Designing a minibinder against a Bradyrhizobium DUF6894 protein

The site on this DUF6894 domain-containing protein from Bradyrhizobium asks for two kinds of chemistry at once. A strand edge offers backbone groups for hydrogen bonding, while the alanine-rich helix beside it offers a shallow nonpolar surface interspersed with charged side chains. A binder has to pair with the one while fitting against the other.

The target sequence is: MPRYYFDLRDDTGVALDEEGLELASSRAVQAEAAKSVADMARDAIVSAPAAGGRQSMAIDVRDARGPVMQVNFSFAIETFRTPSTSRDH

The starting design, an 88-residue minibinder, is: MSRKEAIREILEQVKEMVEHMGFDPDFEASELDVRNANGELEGLKEGEYLFLVSYYSELGFLYRFWFIVDNIKEEVRLVKLDIERRIN

Backbone model:
């Protein structure tokens, strides 16, 4: 089975995956990346400071041949005035 | 692979990714905006086409999926996903 590496990136830096995971399909790679970024996003939301702003996180997936896929997640709080619901799309 | 076949595969992969992230995949295909995005990413090989799929969820998430459709190998693969949540 090919081995894939899931590097974690956020506003503070990058954590390289030195161990990796053996996965049998590209769909399994997609599943793993999606779950990882969702966990990072949930943790960022729970831990977010009250000051607002933007937080960003990413999973960079690579194999022995190089980059395979990237998943990015960003979270923004904007509170300036009464929101317009007509912009929901 | 035909365009219709590629779009069906893209929809299947989109729903799968949304579900893997812990969100509800029960949305209609009409809620997706699918367009050709050739030129927005570098490195496309001969026979490859880039599609951008956009989905706005009612929970305030904007999903942008970039899929490469390889007509020679008859494959659809996700190469980039951007997710933004606006909280208001």
């Amino acid at each position: 089975m090919p081995r894939y590496y899931f590097d974690l990136r956020d506003d503070t830096g990058v954590a390289l995956d030195e161990e990796g995971l053996e996965l049998a399909s590209s769909r399994a790679v997609q599943a793993e990346a999606a779950k990882s970024v969702a966990d990072m996003a949930r943790d960022a939301i729970v831990s977010a400071p009250a000051a607002g702003g933007r937080q960003s996180m990413a999973i960079d997936v690579r194999d022995a041949r190089g980059p395979v896929m990237q998943v990015n997640f960003s979270f923004a709080i904007e509170t300036f005035r009464t929101p317009s619901t007509s912009r929901d799309h | 692979m035909s365009r219709k076949e590629a779009i069906r595969e893209i929809l299947e992969q989109v729903k799968e990714m949304v579900e893997h992230m812990g969100f509800d995949p029960d949305f209609e295909a009409s809620e997706l905006d699918v367009r050709n995005a050739n030129g927005e990413l570098e490195g496309l090989k001969e026979g490859e086409y880039l599609f951008l799929v956009s989905y706005y969820s009612e929970l305030g998430f904007l999903y942008r999926f970039w899929f490469i459709v390889d007509n020679i190998k008859e494959e659809v693969r996700l190469v980039k996903l951007d997710i933004e949540r606006r909280i208001n």

All structures and outcomes here come from computation, so better and worse refer to predicted interfaces and not to measured affinities.

At the start, the binder's fourth strand pairs with the target backbone from Gln70 to Ala76. Its first helix lies against the target helix, where binder Glu9, Glu12 and Glu16 form salt bridges with target Arg27. Each step makes one substitution in the running best and is compared with it.

We begin with L41Y, which is predicted to enhance binding. Binder position 41 lies in a loop, and neither leucine nor tyrosine keeps a consistent contact with the target, so the contacts do not explain the gain. Tyr41 is carried forward in the new running best.

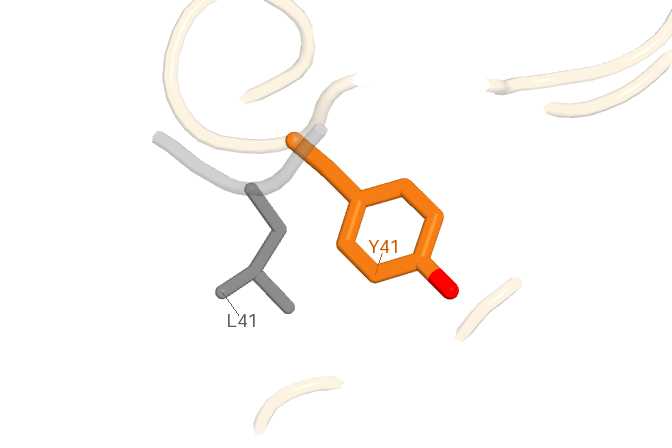
L41Y is shown with no target residue near enough to draw, the old side chain in gray and the new in orange, with blue reserved for target residues in the close-ups. The close-ups each come from a single predicted structure, whose polar contacts are dashed; a bond that most other predictions lack is treated as absent in the text.

In the L78Q variant, predicted recognition of the target is far poorer than in the running best. Leu78, on the binder's fourth strand, rests against target Met69. Glutamine still meets Met69 and adds a hydrogen bond to target Gln30. Elsewhere, binder Phe61 and Ile83 pick up contacts with the target helix, while binder Met21 loses target Ala38. A likely reading is that the hydrogen bond does not repay the cost of putting an amide in nonpolar surroundings. Leu78 stays.

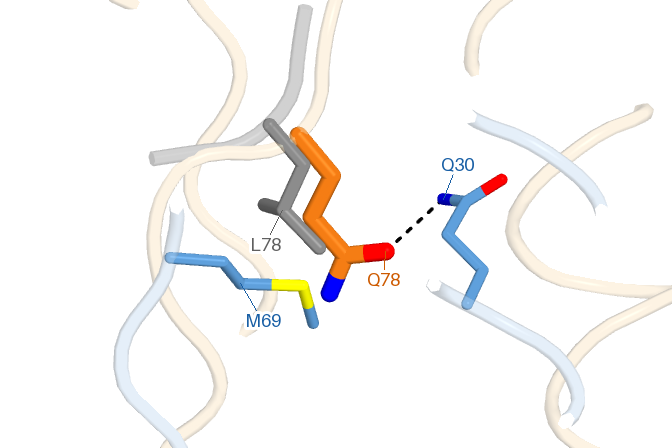
L78Q is shown with target Gln30 and Met69.

F61S seems to leave predicted affinity intact. Phe61, on the binder's third strand, lies against target Phe73, whereas the small, polar serine makes no lasting contact. Binder Met21 gains a contact with target Val37, which may compensate, or the aromatic pairing may simply contribute little. The running best keeps Phe61.

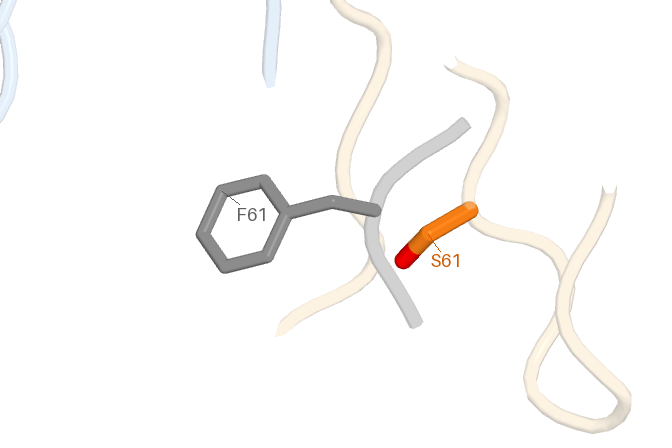
F61S is shown with the old binder laid onto the new pose and no target residue close enough to draw.

For H20G, the prediction is reduced binding. His20, on the binder's first helix, sits against target Ala31. Glycine gives up that contact and only grazes target Ala34 and Lys35. Removing the side chain probably leaves this patch poorly covered, and glycine's flexibility may also weaken the helix. The substitution is dropped.

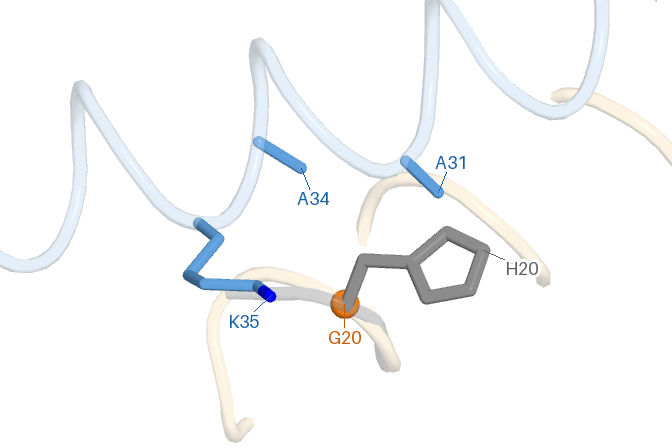
H20G is shown with target Ala31, Ala34 and Lys35.

With H20L, modelled recognition is poorer than in the running best. Leucine meets target Ala31 just as histidine does, and binder Leu78 gains a backbone hydrogen bond to target Gln30. These contacts do not account for the decline, though it suggests that making position 20 more hydrophobic is not sufficient in itself. Leucine is not adopted.

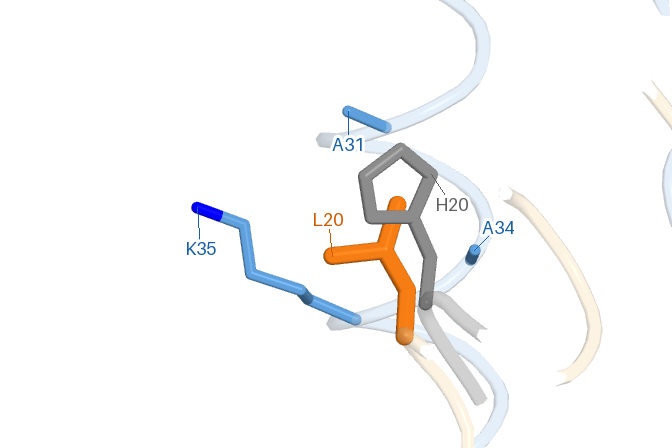
H20L is shown with target Ala31, Ala34 and Lys35.

L81H seems to diminish predicted affinity sharply. Binder Leu81 is central to the strand pairing, with backbone hydrogen bonds to target Gln70 and Asn72 and its side chain against target Val71. The variant cannot be placed on the target with confidence, so there are no reliable new contacts to read. A polar, flat imidazole plausibly fits badly in the space that leucine fills. Leu81 is retained.

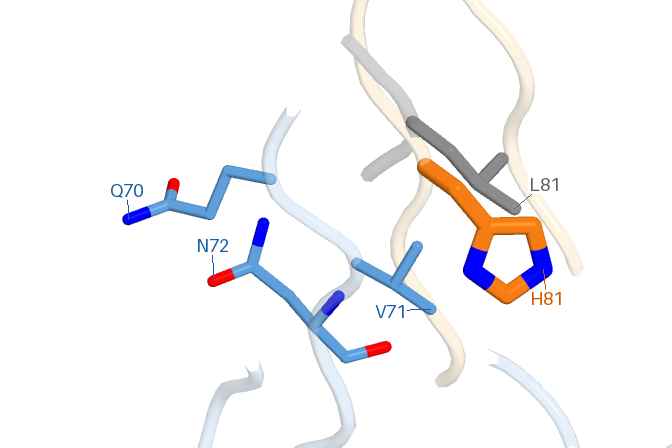
L81H is shown with target Gln70, Val71 and Asn72.

Turning to H20I, the predicted call is enhanced binding. Where binder His20 meets only target Ala31, isoleucine spans Ala31, Ala34 and Lys35. Phe23, in a nearby binder loop, also settles against target Ala38 and Phe73. Alanine methyl groups and the aliphatic stem of a lysine are natural partners for a nonpolar side chain. Since leucine is the same size and fares worse, the advantage probably lies in shape, with isoleucine's branch close to the backbone suiting this shallow surface. Ile20 joins Tyr41 in the running best.

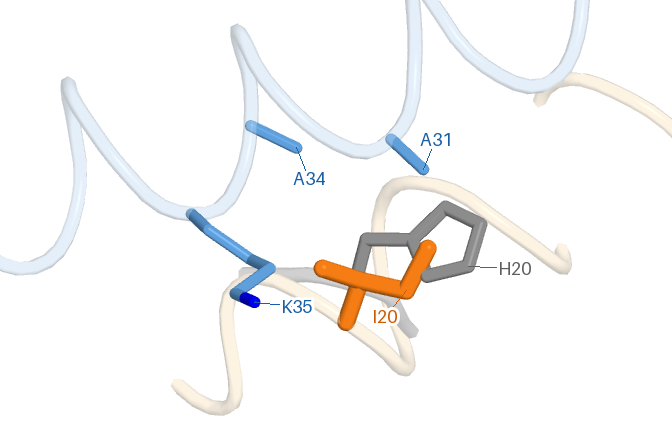
H20I is shown with target Ala31, Ala34 and Lys35.

In the E84F variant, computed recognition falls far below that of the running best. Glu84, on the binder's fourth strand, only brushes target Ser74. Phenylalanine finds target Ala76, but the binder as a whole sits differently on the target. The new contact therefore belongs to another arrangement, apparently a much less favorable one. Glu84 stays.

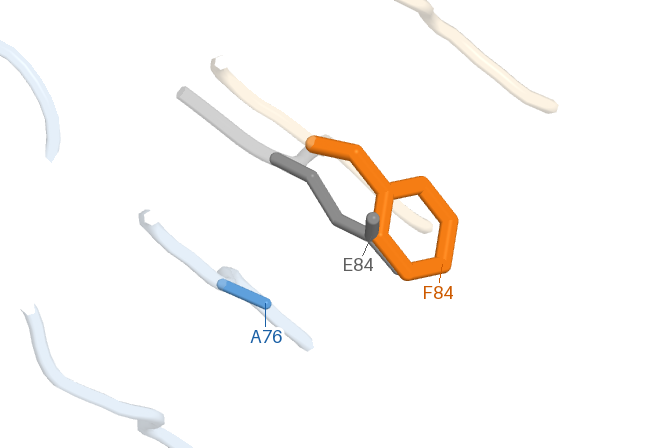
E84F is shown with target Ala76, the old binder laid onto the new pose.

V79F appears to leave modelled affinity about where it is. Val79, on the binder's fourth strand, makes a backbone-to-backbone hydrogen bond with target Gln70, and phenylalanine does the same. An interaction made by the main chain can presumably survive a bulkier side chain, especially as both residues are comfortable in strands. The running best is unchanged.

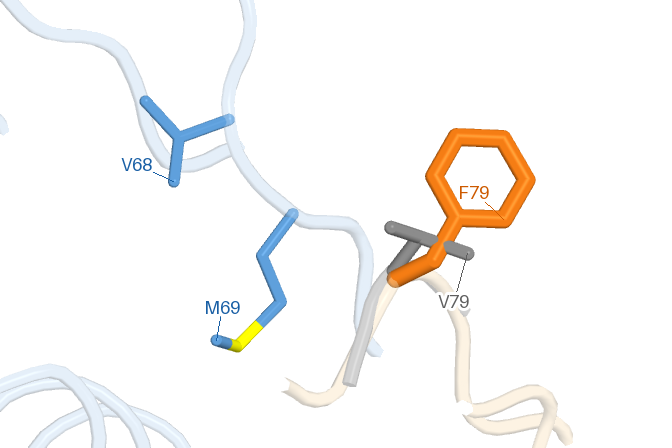
V79F is shown with target Val68 and Met69.

For R86Y, the prediction is essentially no change in binding. Arg86, toward the end of the binder's fourth strand, has only glancing contact with target Ala76 and Glu78. Tyrosine lies more fully against both. The added packing may be too peripheral to matter, or may be offset by losing a positive charge near the glutamate. Arg86 remains.

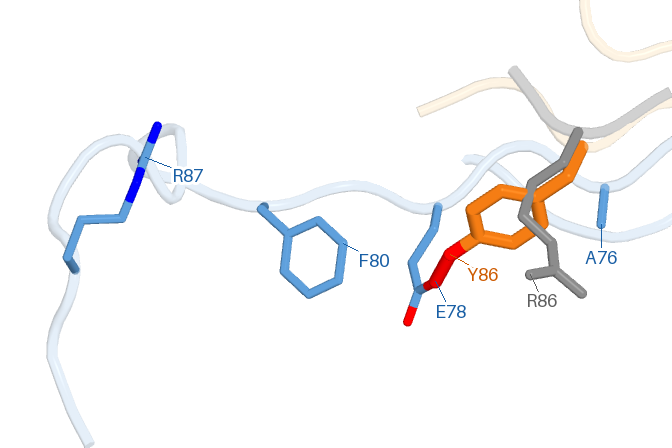
R86Y is shown with target Ala76, Glu78, Phe80 and Arg87.

In the M1P variant, predicted recognition is about equal to that of the running best. This is the binder's amino terminus, where neither methionine nor proline engages the target in any sustained way. A neutral result is consistent with that, and Met1 is kept.

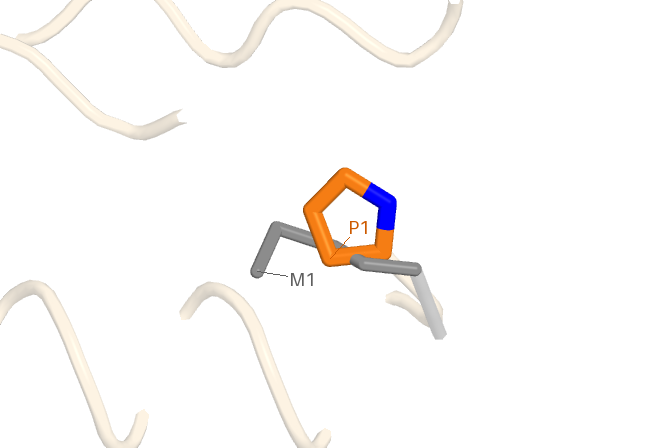
M1P is shown with no target residue near enough to draw.

E12K seems to leave computed affinity intact. Although Glu12, on the binder's first helix, forms a salt bridge in the starting model, it is only marginally in contact with target Arg27 in the running best. Lysine brings a like charge close to that arginine, and binder Leu78 loses its packing against target Gln30. The tolerance suggests that position 12 matters little here, perhaps because binder Glu9 and Glu16 are still available to pair with the arginine. Glu12 stays.

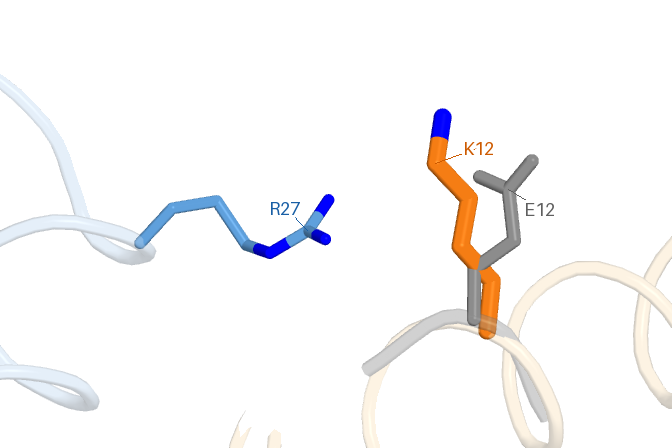
E12K is shown with target Arg27.

Looking at I87Y, the predicted call is little effect on binding. Ile87, at the end of the binder's fourth strand, nestles against target Ile45, Phe75 and Ile77, and pairs through its backbone with target Ala76 and Glu78. Tyrosine keeps these nonpolar contacts and the bond to Ala76, but loses the bond to Glu78. The patch seems able to accept an aromatic ring without rewarding it, and Ile87 is retained.

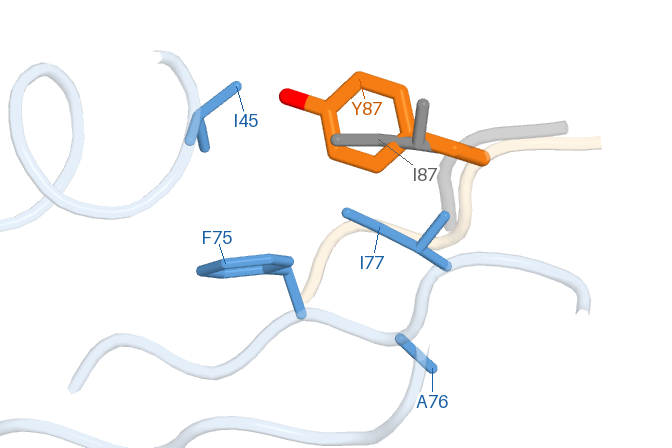
I87Y is shown with target Ile45, Phe75, Ala76 and Ile77.

In the K80L variant, recognition is predicted to be poorer than in the running best. Lys80, on the binder's fourth strand, lightly touches target Gln70 and Asn72, whereas leucine presses against Gln70. Both target side chains are polar amides, so a flexible, hydrated lysine may be a better neighbor than a hydrocarbon that covers an amide without offering a hydrogen bond. Lys80 is kept.

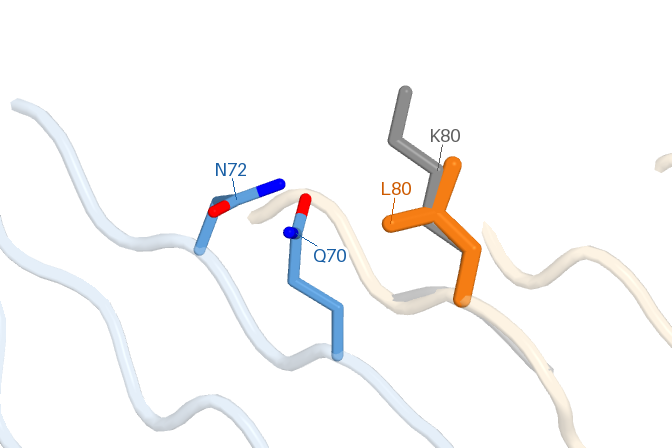
K80L is shown with target Gln70 and Asn72.

I83N appears to lower modelled affinity by a large margin. Ile83, on the binder's fourth strand, lies against target Phe73 and forms backbone hydrogen bonds with target Asn72 and Ser74. Asparagine preserves all of these and also reaches target Val37. Binder Tyr63 and Leu81 gain contacts with that valine too, and binder Arg85 with target Phe75. However, binder Phe23 comes away from target Ala38 and Phe73, and binder Met21 loses its backbone hydrogen bond to target Arg42. Burying an amide among nonpolar groups is probably costly, and the losses around the end of the binder's first helix may add to the penalty. Ile83 stays.

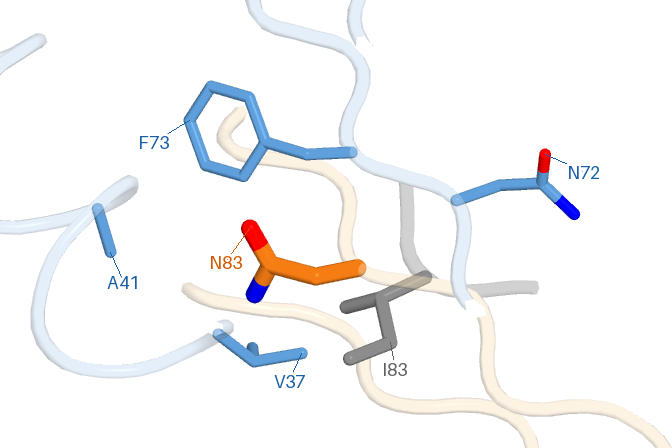
I83N is shown with target Val37, Ala41, Asn72 and Phe73.

For L81I, the prediction is greatly reduced binding. Locally little seems amiss: isoleucine keeps the strand's hydrogen bonds to target Gln70 and Asn72, still meets target Val71 and adds Met69. Farther away, binder Met21 gains target Val37, and binder Phe61 gains target Ala41 and Ile45. But again binder Phe23 leaves target Ala38 and Phe73, and the bond from binder Met21 to target Arg42 disappears. Moving the side chain's branch point may alter how the whole binder seats. Together with the histidine result, this suggests that position 81 needs leucine's shape as well as its hydrophobicity. Leu81 remains.

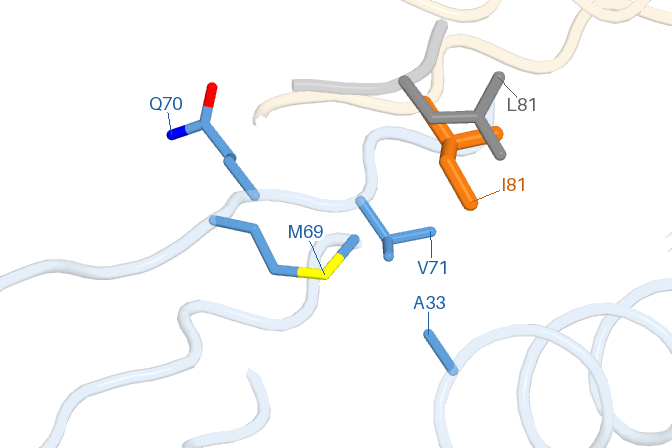
L81I is shown with target Ala33, Met69, Gln70 and Val71.

With I87W, predicted recognition roughly matches that of the running best. Like binder Ile87, tryptophan contacts target Ile45 and Phe75 and maintains the backbone bonds to target Ala76 and Glu78, though it misses target Ile77. As with tyrosine, the end of the strand seems to have room for a large ring but gains nothing from it. Ile87 is kept.

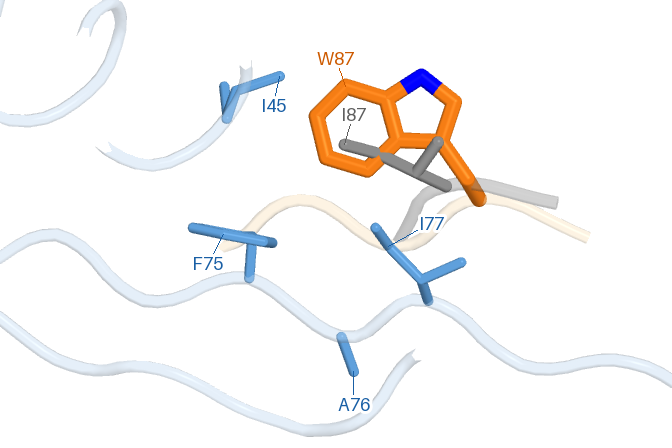
I87W is shown with target Ile45, Phe75, Ala76 and Ile77.

The best design overall carries L41Y and H20I. It is predicted to bind far better than the starting design, and its interface is modelled with confidence.

Its sequence is: MSRKEAIREILEQVKEMVEIMGFDPDFEASELDVRNANGEYEGLKEGEYLFLVSYYSELGFLYRFWFIVDNIKEEVRLVKLDIERRIN

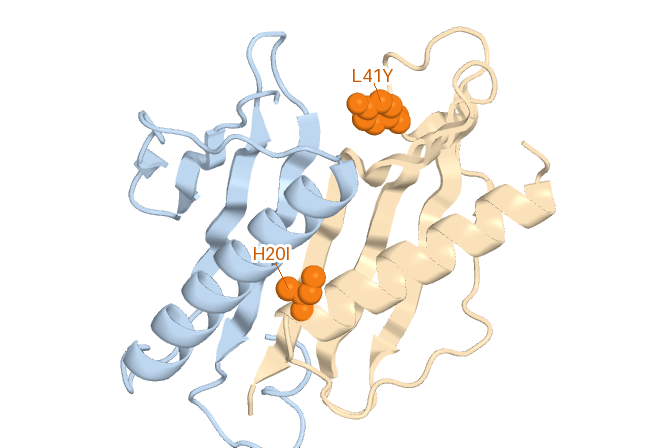
The final complex is shown with the target in pale blue, the binder in pale orange and the side chains introduced by L41Y and H20I as orange spheres.

What the predictions favor against this target is a paired strand supported by well-fitted nonpolar side chains. Binder positions 79, 81, 83, 85 and 87 supply the backbone hydrogen bonds along target Gln70 to Glu78. Those bonds alone do not appear sufficient: the models prefer binder Leu78 against target Met69, binder Leu81 against target Val71 and binder Ile83 against target Phe73. Binder position 87 is more accommodating, accepting isoleucine, tyrosine or tryptophan on its hydrophobic patch.

Along the helix, the predictions favor isoleucine at binder position 20, covering target Ala31, Ala34 and Lys35. In the best model, binder Met17, Met21 and Phe23 extend that nonpolar face, and binder Glu9 and Glu16 pair with target Arg27. Tyrosine is preferred to leucine at binder position 41 for reasons the contacts do not reveal, while the substitutions tried at binder positions 1, 12, 61, 79 and 86 make little difference.

The predictions argue against polar replacements at binder positions 78, 81 and 83, against even isoleucine at 81, and against glycine or leucine at 20. They also favor leaving binder Lys80 and Glu84 charged, since the hydrophobic replacements tried there make closer contact with the target and still lower the predicted affinity.